# Fitting an antibody to a helix-turn-helix surface

The surface this antibody covers is a patchwork: an acidic helix, a second helix with polar and hydrophobic side chains, and a strand and loop carrying arginines. It belongs to a helix-turn-helix domain-containing protein from Actinomycetes.

Target sequence: MNSERLSGLGLEPVLTTSELAEYLGVHVQAIYDLRTDGRGPAGMRVGREIRYRVSDVIRWLDGIHESQAVPAFGGEA

Starting antibody Fv: VH: QVQLQQPGAEVVKPGASVRLSCKASGYTFARHKMNWVKQRPGQGLEWIGNIFTRFNRINHNEKFKSKATLTADTSSSTAYMQLSSLTSDDSAVYYCAREDTDYSDLDYWGQGTTLTVSS VL: DVQMTQSPASLSVSVGETVTITCRASENISIMLAWYQQKQGKSPQLLVYAASNLEAGVPSRFSGSGSGTQYSLKINSLQSEDFGSYYCQHTYNDPYTFGSGTKLEIK

Nothing here is measured: the structures and binding effects are all computed predictions. HC and LC mark the antibody's heavy and light chains, each numbered sequentially, and residues without either label belong to the target. Each variant is built on the best design so far and compared with it.

## 1. HC 31 and HC 105

Q: Do HC p.Arg31Leu and HC p.Asp105Ser improve the fit to the target?

A: No, predicted binding worsens. HC Arg31 in CDR-H1 forms a salt bridge with Glu19 and a hydrogen bond to the Val14 backbone, while HC Asp105 in CDR-H3 pairs with Arg48. The variant has no reliable pose, but losing these charges is a plausible cause.

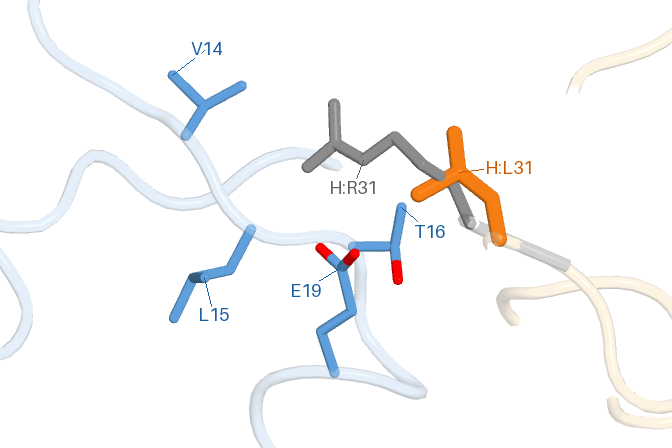
HC p.Arg31Leu near Val14 and Glu19, with the old side chain gray, the new one orange and target residues blue. The close-ups each come from a single predicted structure, whose polar contacts are dashed; a bond that most other predictions lack is treated as absent in the text.

## 2. HC 31 and LC 49

Q: Where do HC p.Arg31Phe and LC p.Tyr49Phe belong: stronger binder, weaker binder or no change?

A: A much weaker binder, by prediction, with no trustworthy placement on the target. Phenylalanine cannot supply the polar bonds of HC Arg31. The framework residue LC Tyr49, which rests against Arg48, also loses its hydroxyl, so either swap could contribute.

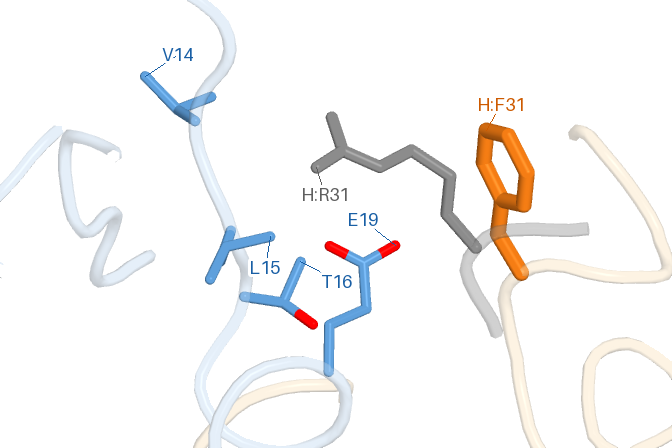
HC p.Arg31Phe beside Val14, Thr16 and Glu19.

## 3. HC 57 and LC 94

Q: How do HC p.Arg57Phe and LC p.Asp94Gln look for binding?

A: Poor; predicted binding deteriorates sharply, and the pose is uncertain. HC Arg57 in CDR-H2 lies against Glu22 and forms a salt bridge with it, whereas LC Asp94 in CDR-L3 only grazes His27. The missing positive charge is the likelier culprit.

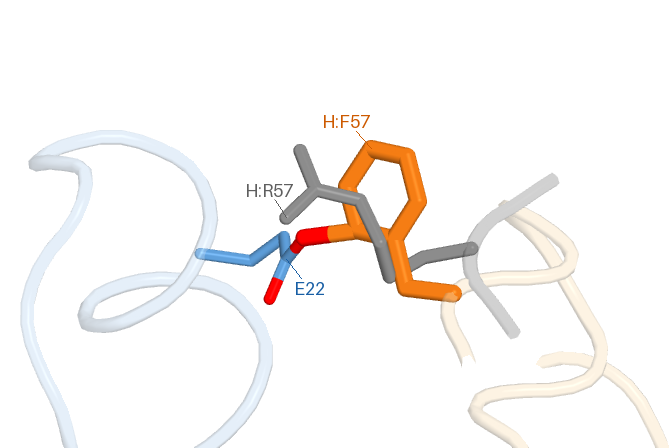
HC p.Arg57Phe next to Glu22.

## 4. HC 52 and HC 107

Q: Do HC p.Phe52Gly and HC p.Asp107Thr make the interface more complementary?

A: No, modelled binding worsens, without a dependable pose. HC Phe52 in CDR-H2 covers Ser18, Glu19 and Glu22, and glycine has no side chain to fill that space. HC Asp107 in CDR-H3 only brushes Arg48, though its charge may matter.

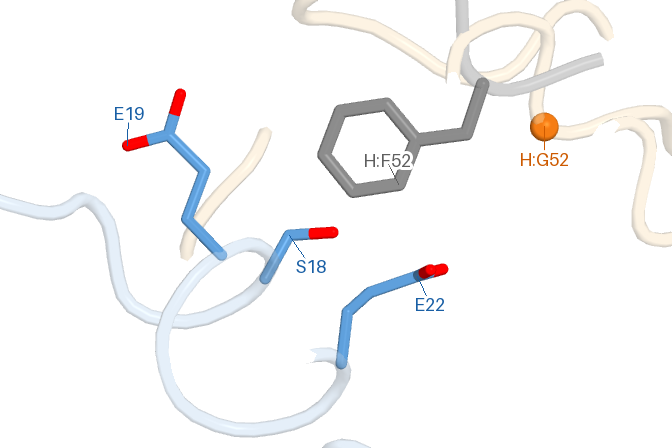
HC p.Phe52Gly by Ser18, Glu19 and Glu22.

## 5. HC 31 and HC 55

Q: Stronger, weaker or unchanged with HC p.Arg31Lys and HC p.Phe55Leu?

A: Much weaker in the prediction, and the complex is not convincingly placed. Lysine keeps the charge but lacks arginine's forked hydrogen-bonding tip, which may help it span Val14 and Glu19. Leucine also replaces the CDR-H2 ring that lies over Glu19 and Glu22.

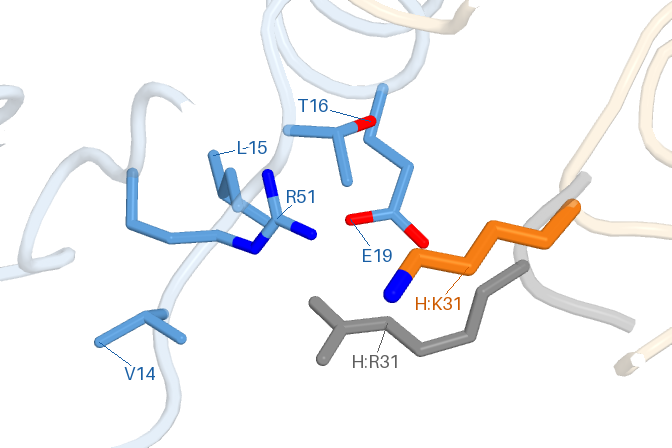
HC p.Arg31Lys among Val14, Glu19 and Arg51.

## 6. HC 52 and HC 101

Q: What is the outlook for HC p.Phe52Met with HC p.Thr101Asp?

A: Poor; computed binding falls steeply, and no clear pose emerges. HC Thr101 in CDR-H3 nestles against Thr16 and makes a backbone-to-backbone hydrogen bond with Ser18. A charge may sit badly there, and flexible methionine may be a poor substitute for the HC Phe52 ring.

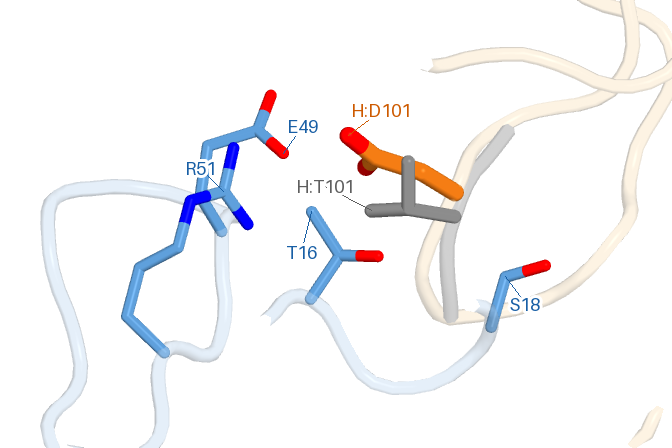
HC p.Thr101Asp near Thr16, Ser18, Glu49 and Arg51.

## 7. HC 54 and LC 94

Q: Do HC p.Arg54Asn and LC p.Asp94Tyr improve complementarity?

A: Yes, predicted binding improves, and this becomes the best design so far. LC Tyr94 packs against His27, which the aspartate hardly reached. In CDR-H2, HC Asn54 gives up the arginine's packing and salt bridge with Glu19, keeping only a light touch.

Nearby, HC Lys33 gains a salt bridge to Glu22 as HC Arg57 stops packing there. The new ring and the rearranged charges may both help. Both swaps carry forward.

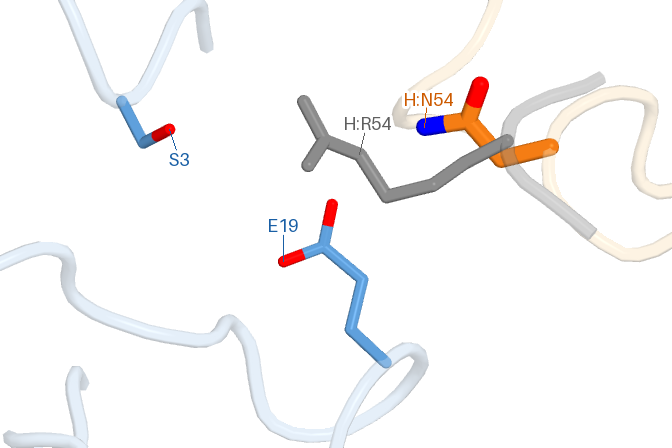
HC p.Arg54Asn with Ser3 and Glu19.

## 8. HC 105 and LC 32

Q: Which bin takes HC p.Asp105Glu and LC p.Met32Phe: stronger, weaker or no change?

A: A much stronger predicted binder, so both swaps join the best design so far. In CDR-L1, methionine packed only against Gln29, while LC Phe32 also reaches Val28 and Tyr32. HC Glu105 keeps the salt bridge to Arg48 with a longer side chain. Broader aromatic packing is an attractive explanation, though neither swap is tested alone.

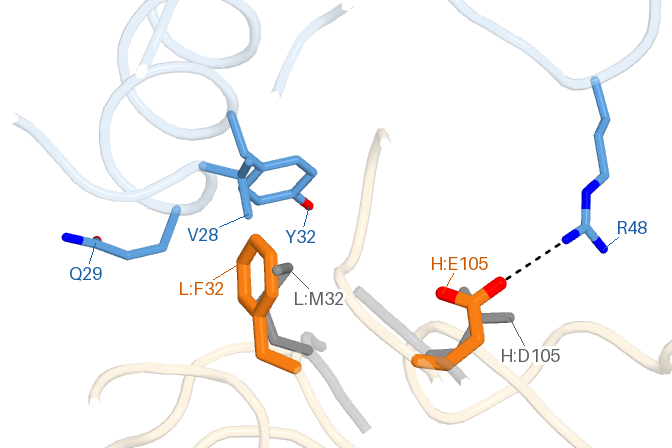
LC p.Met32Phe and HC p.Asp105Glu with Val28, Gln29, Tyr32 and Arg48.

## 9. HC 32 and LC 93

Q: How does binding look with HC p.His32Tyr and LC p.Asn93Lys?

A: Unremarkable, with predicted binding about the same. HC His32 in CDR-H1 has no steady contact, and tyrosine merely skims Glu49 and Arg51. Both residues at LC 93 in CDR-L3 just graze His27, while HC Asp100 ends up near the like-charged Glu49. These positions seem peripheral, and neither swap is kept.

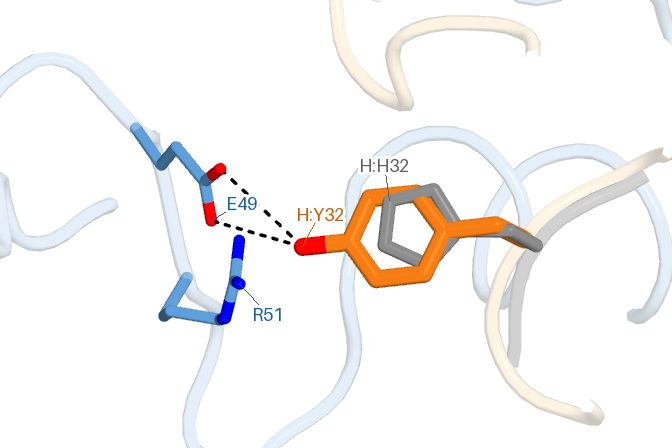
HC p.His32Tyr beside Glu49 and Arg51.

## 10. HC 101 and HC 103

Q: Do HC p.Thr101Gln and HC p.Tyr103Arg fit the target better?

A: No, computed binding worsens. HC Gln101 adds hydrogen bonds to Ser18 and Arg51, and HC Asp102 gains contacts too. But HC Arg103 loses the tyrosine's packing on Tyr32, bonding instead to the Arg48 backbone and bringing two positive charges together. Lost packing and repulsion may outweigh the extra bonds.

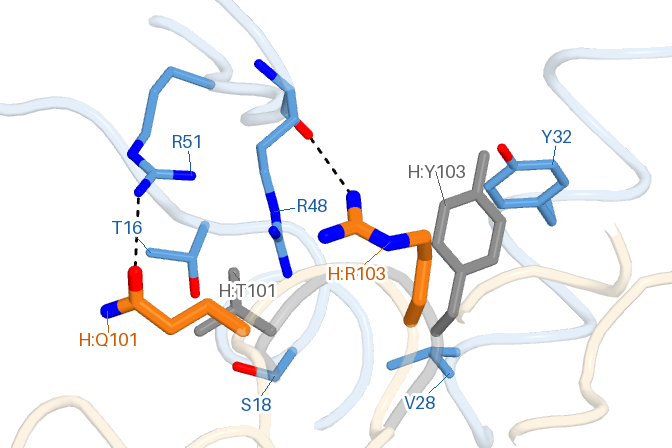
HC p.Thr101Gln and HC p.Tyr103Arg amid Ser18, Tyr32, Arg48 and Arg51.

## 11. HC 31 and HC 107

Q: Do HC p.Arg31His and HC p.Asp107Asn give a stronger binder, a weaker one or no change?

A: A weaker one, as modelled. Histidine leans on Glu19 but makes neither the salt bridge nor the bond to Val14, and HC Asn107 loses the faint contact with Arg48. HC Arg57 packs against Glu22 again, apparently without making up the loss.

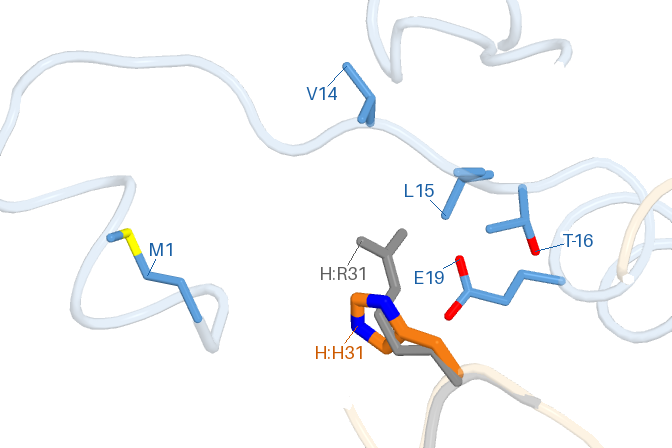
HC p.Arg31His close to Val14, Thr16 and Glu19.

## 12. HC 101 and LC 96

Q: What are the prospects for HC p.Thr101Val and LC p.Tyr96Phe?

A: Poor; predicted binding deteriorates. Valine preserves threonine's contacts and adds a backbone bond to Ser18. In CDR-L3, however, LC Phe96 loses the tyrosine's hydrogen bond and packing with His27. LC Tyr92 also loses its backbone bond to His27, and HC Asp102 its packing on Ile50. The missing LC Tyr96 hydroxyl may unsettle the interface.

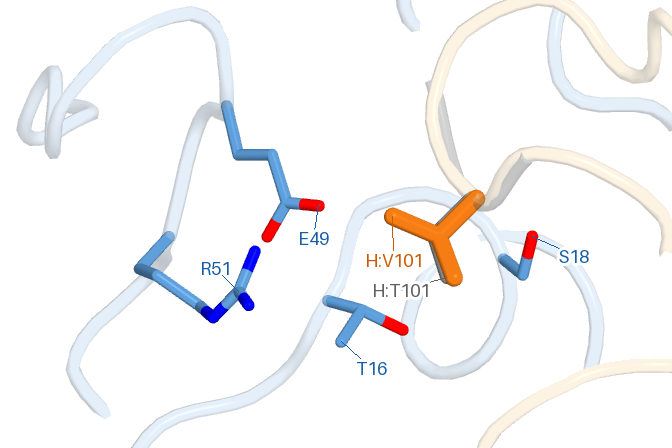
HC p.Thr101Val alongside Thr16 and Ser18.

## 13. LC 30 and LC 31

Q: Is complementarity better with LC p.Ser30Ile and LC p.Ile31Thr?

A: No, modelled binding worsens. In CDR-L1, LC Ile30 packs against Gln29, where serine only brushed Tyr32. The smaller, more polar LC Thr31 loses isoleucine's hold on Tyr32. Hydrophobic bulk appears more useful at LC 31.

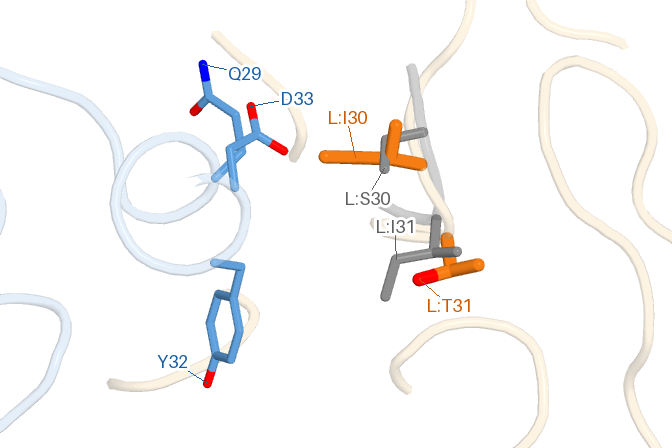
LC p.Ser30Ile and LC p.Ile31Thr with Gln29, Tyr32 and Asp33.

## 14. HC 55 and HC 104

Q: How do HC p.Phe55Leu and HC p.Ser104Leu sort: stronger, weaker or unchanged?

A: Weaker, by prediction. HC Leu55 keeps the contact with Glu22 but loses Glu19. In CDR-H3, HC Leu104 packs against Val28, where serine lightly touched His27 and Val28. Both variants with HC Leu55 fall behind, suggesting the broader ring suits this helix.

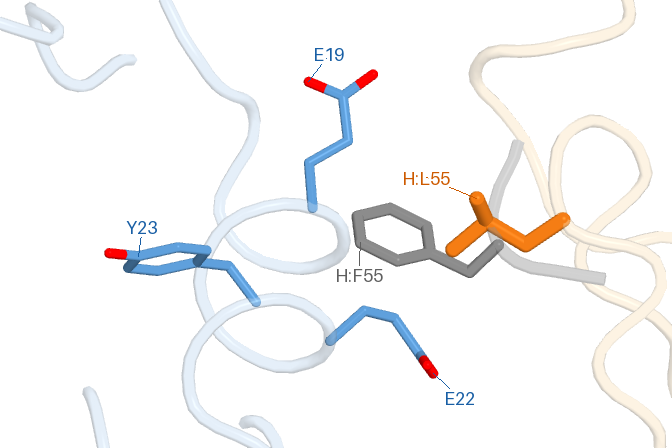
HC p.Phe55Leu near Glu19, Glu22 and Tyr23.

## 15. HC 102 and HC 103

Q: How do HC p.Asp102Tyr and HC p.Tyr103Met shape up?

A: Poorly; predicted binding drops sharply, leaving no credible pose. HC Asp102 hydrogen-bonds to Thr17 and the Ile50 backbone and packs against Ile50, a niche that tyrosine probably overfills. Methionine also removes the ring that meets Tyr32.

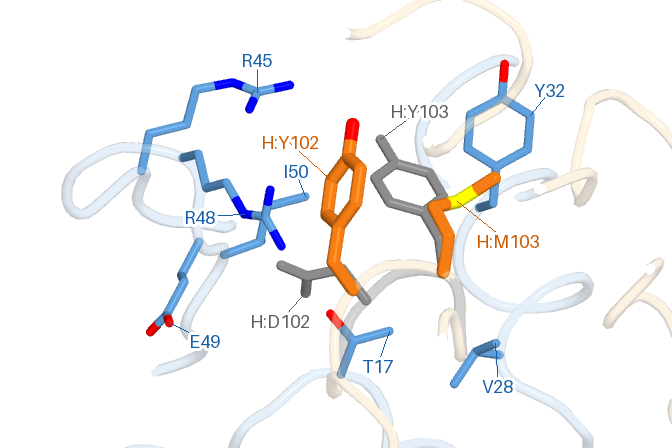
HC p.Asp102Tyr and HC p.Tyr103Met, laid onto the earlier design's pose, with Thr17, Tyr32 and Ile50.

## 16. HC 101 and LC 32

Q: Do HC p.Thr101Asn and LC p.Phe32Tyr improve the interface?

A: No, computed binding is far worse. HC Asn101 adds packing and hydrogen bonds with Ser18, and LC Tyr32 retains phenylalanine's packing on Val28, Gln29 and Tyr32. The contacts do not explain this drop.

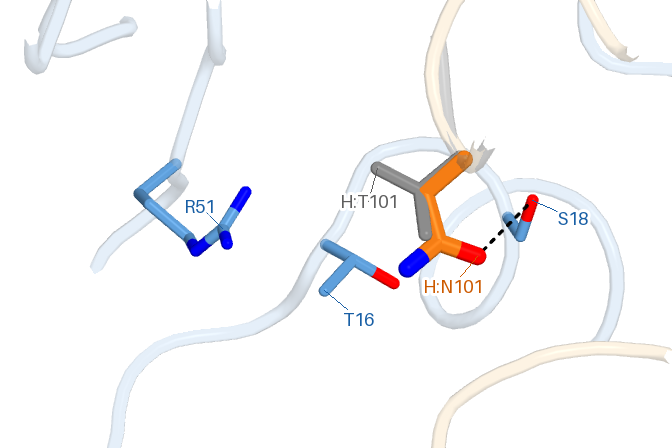
HC p.Thr101Asn by Thr16, Ser18 and Arg51.

## 17. HC 107 and LC 32

Q: Stronger, weaker or no change for HC p.Asp107Asn with LC p.Phe32Lys?

A: Much weaker in the model. LC Lys32 hydrogen-bonds to Gln29 and packs against Gln29 and Tyr32, but loses Val28. LC Ile31 slips off Tyr32, and HC Asn107 again loses touch with Arg48. Together with variant 16, this suggests that LC 32 prefers a nonpolar side chain.

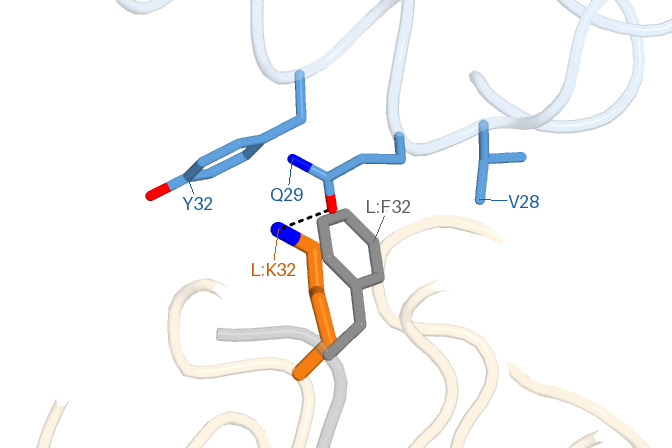
LC p.Phe32Lys against Val28, Gln29 and Tyr32.

## 18. HC 101 and LC 96

Q: How do HC p.Thr101Tyr and LC p.Tyr96Phe look for binding?

A: Poor; predicted binding deteriorates greatly. HC Tyr101 extends its packing to Glu49 and Arg51 but loses the backbone-to-backbone pairing with Ser18, though its backbone still bonds to that residue. LC Phe96 touches His27 without a hydrogen bond, and the LC Tyr92 and HC Asp102 losses of variant 12 recur. That variant shares LC Phe96, so the steeper fall suggests tyrosine fits HC 101 worse than valine does.

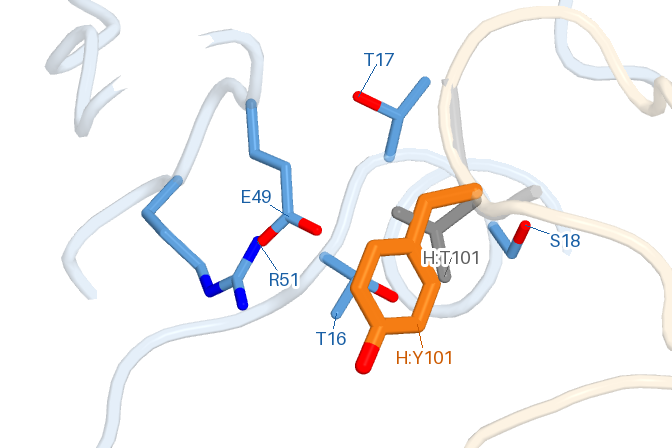
HC p.Thr101Tyr among Thr16, Ser18, Glu49 and Arg51.

## What this target wants

The best design overall is variant 8, carrying HC p.Arg54Asn, HC p.Asp105Glu, LC p.Met32Phe and LC p.Asp94Tyr. It is predicted to bind far better than the starting antibody, with moderate confidence in the modelled interface.

Final design: VH: QVQLQQPGAEVVKPGASVRLSCKASGYTFARHKMNWVKQRPGQGLEWIGNIFTNFNRINHNEKFKSKATLTADTSSSTAYMQLSSLTSDDSAVYYCAREDTDYSELDYWGQGTTLTVSS VL: DVQMTQSPASLSVSVGETVTITCRASENISIFLAWYQQKQGKSPQLLVYAASNLEAGVPSRFSGSGSGTQYSLKINSLQSEDFGSYYCQHTYNYPYTFGSGTKLEIK

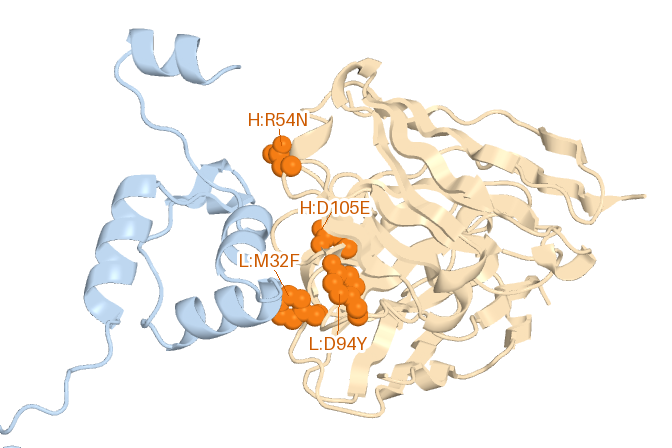
The whole final complex, with the target pale blue, the antibody pale orange and the changed side chains as orange spheres.

Because the swaps come in pairs, preferences at single positions are inferences. Along the acidic helix, the predictions favor arginine at HC 31 for Glu19, and HC Lys33 and HC Arg57 for Glu22, with phenylalanines at HC 52 and HC 55 for packing. The salt bridge from HC 54 appears dispensable.

Around Arg48, they favor negative charge from HC Asp100, HC Glu105 and LC Glu55, with HC Asp107 nearby and LC Tyr49 packed alongside. Compact HC Thr101 and HC Asp102 suit the stretch from Thr16 to Ser18 and the Ile50 backbone.

From His27 to Tyr32, they favor rings and hydrophobic bulk: LC Phe32, LC Ile31, HC Tyr103 and tyrosines at LC 92, LC 94 and LC 96, the last supplying a hydrogen bond to His27.

The predictions argue against positive charge beside Arg48, polar groups at LC 32, and replacing HC Arg31 or HC Thr101, even with close relatives. They also warn against trading established packing for extra hydrogen bonds.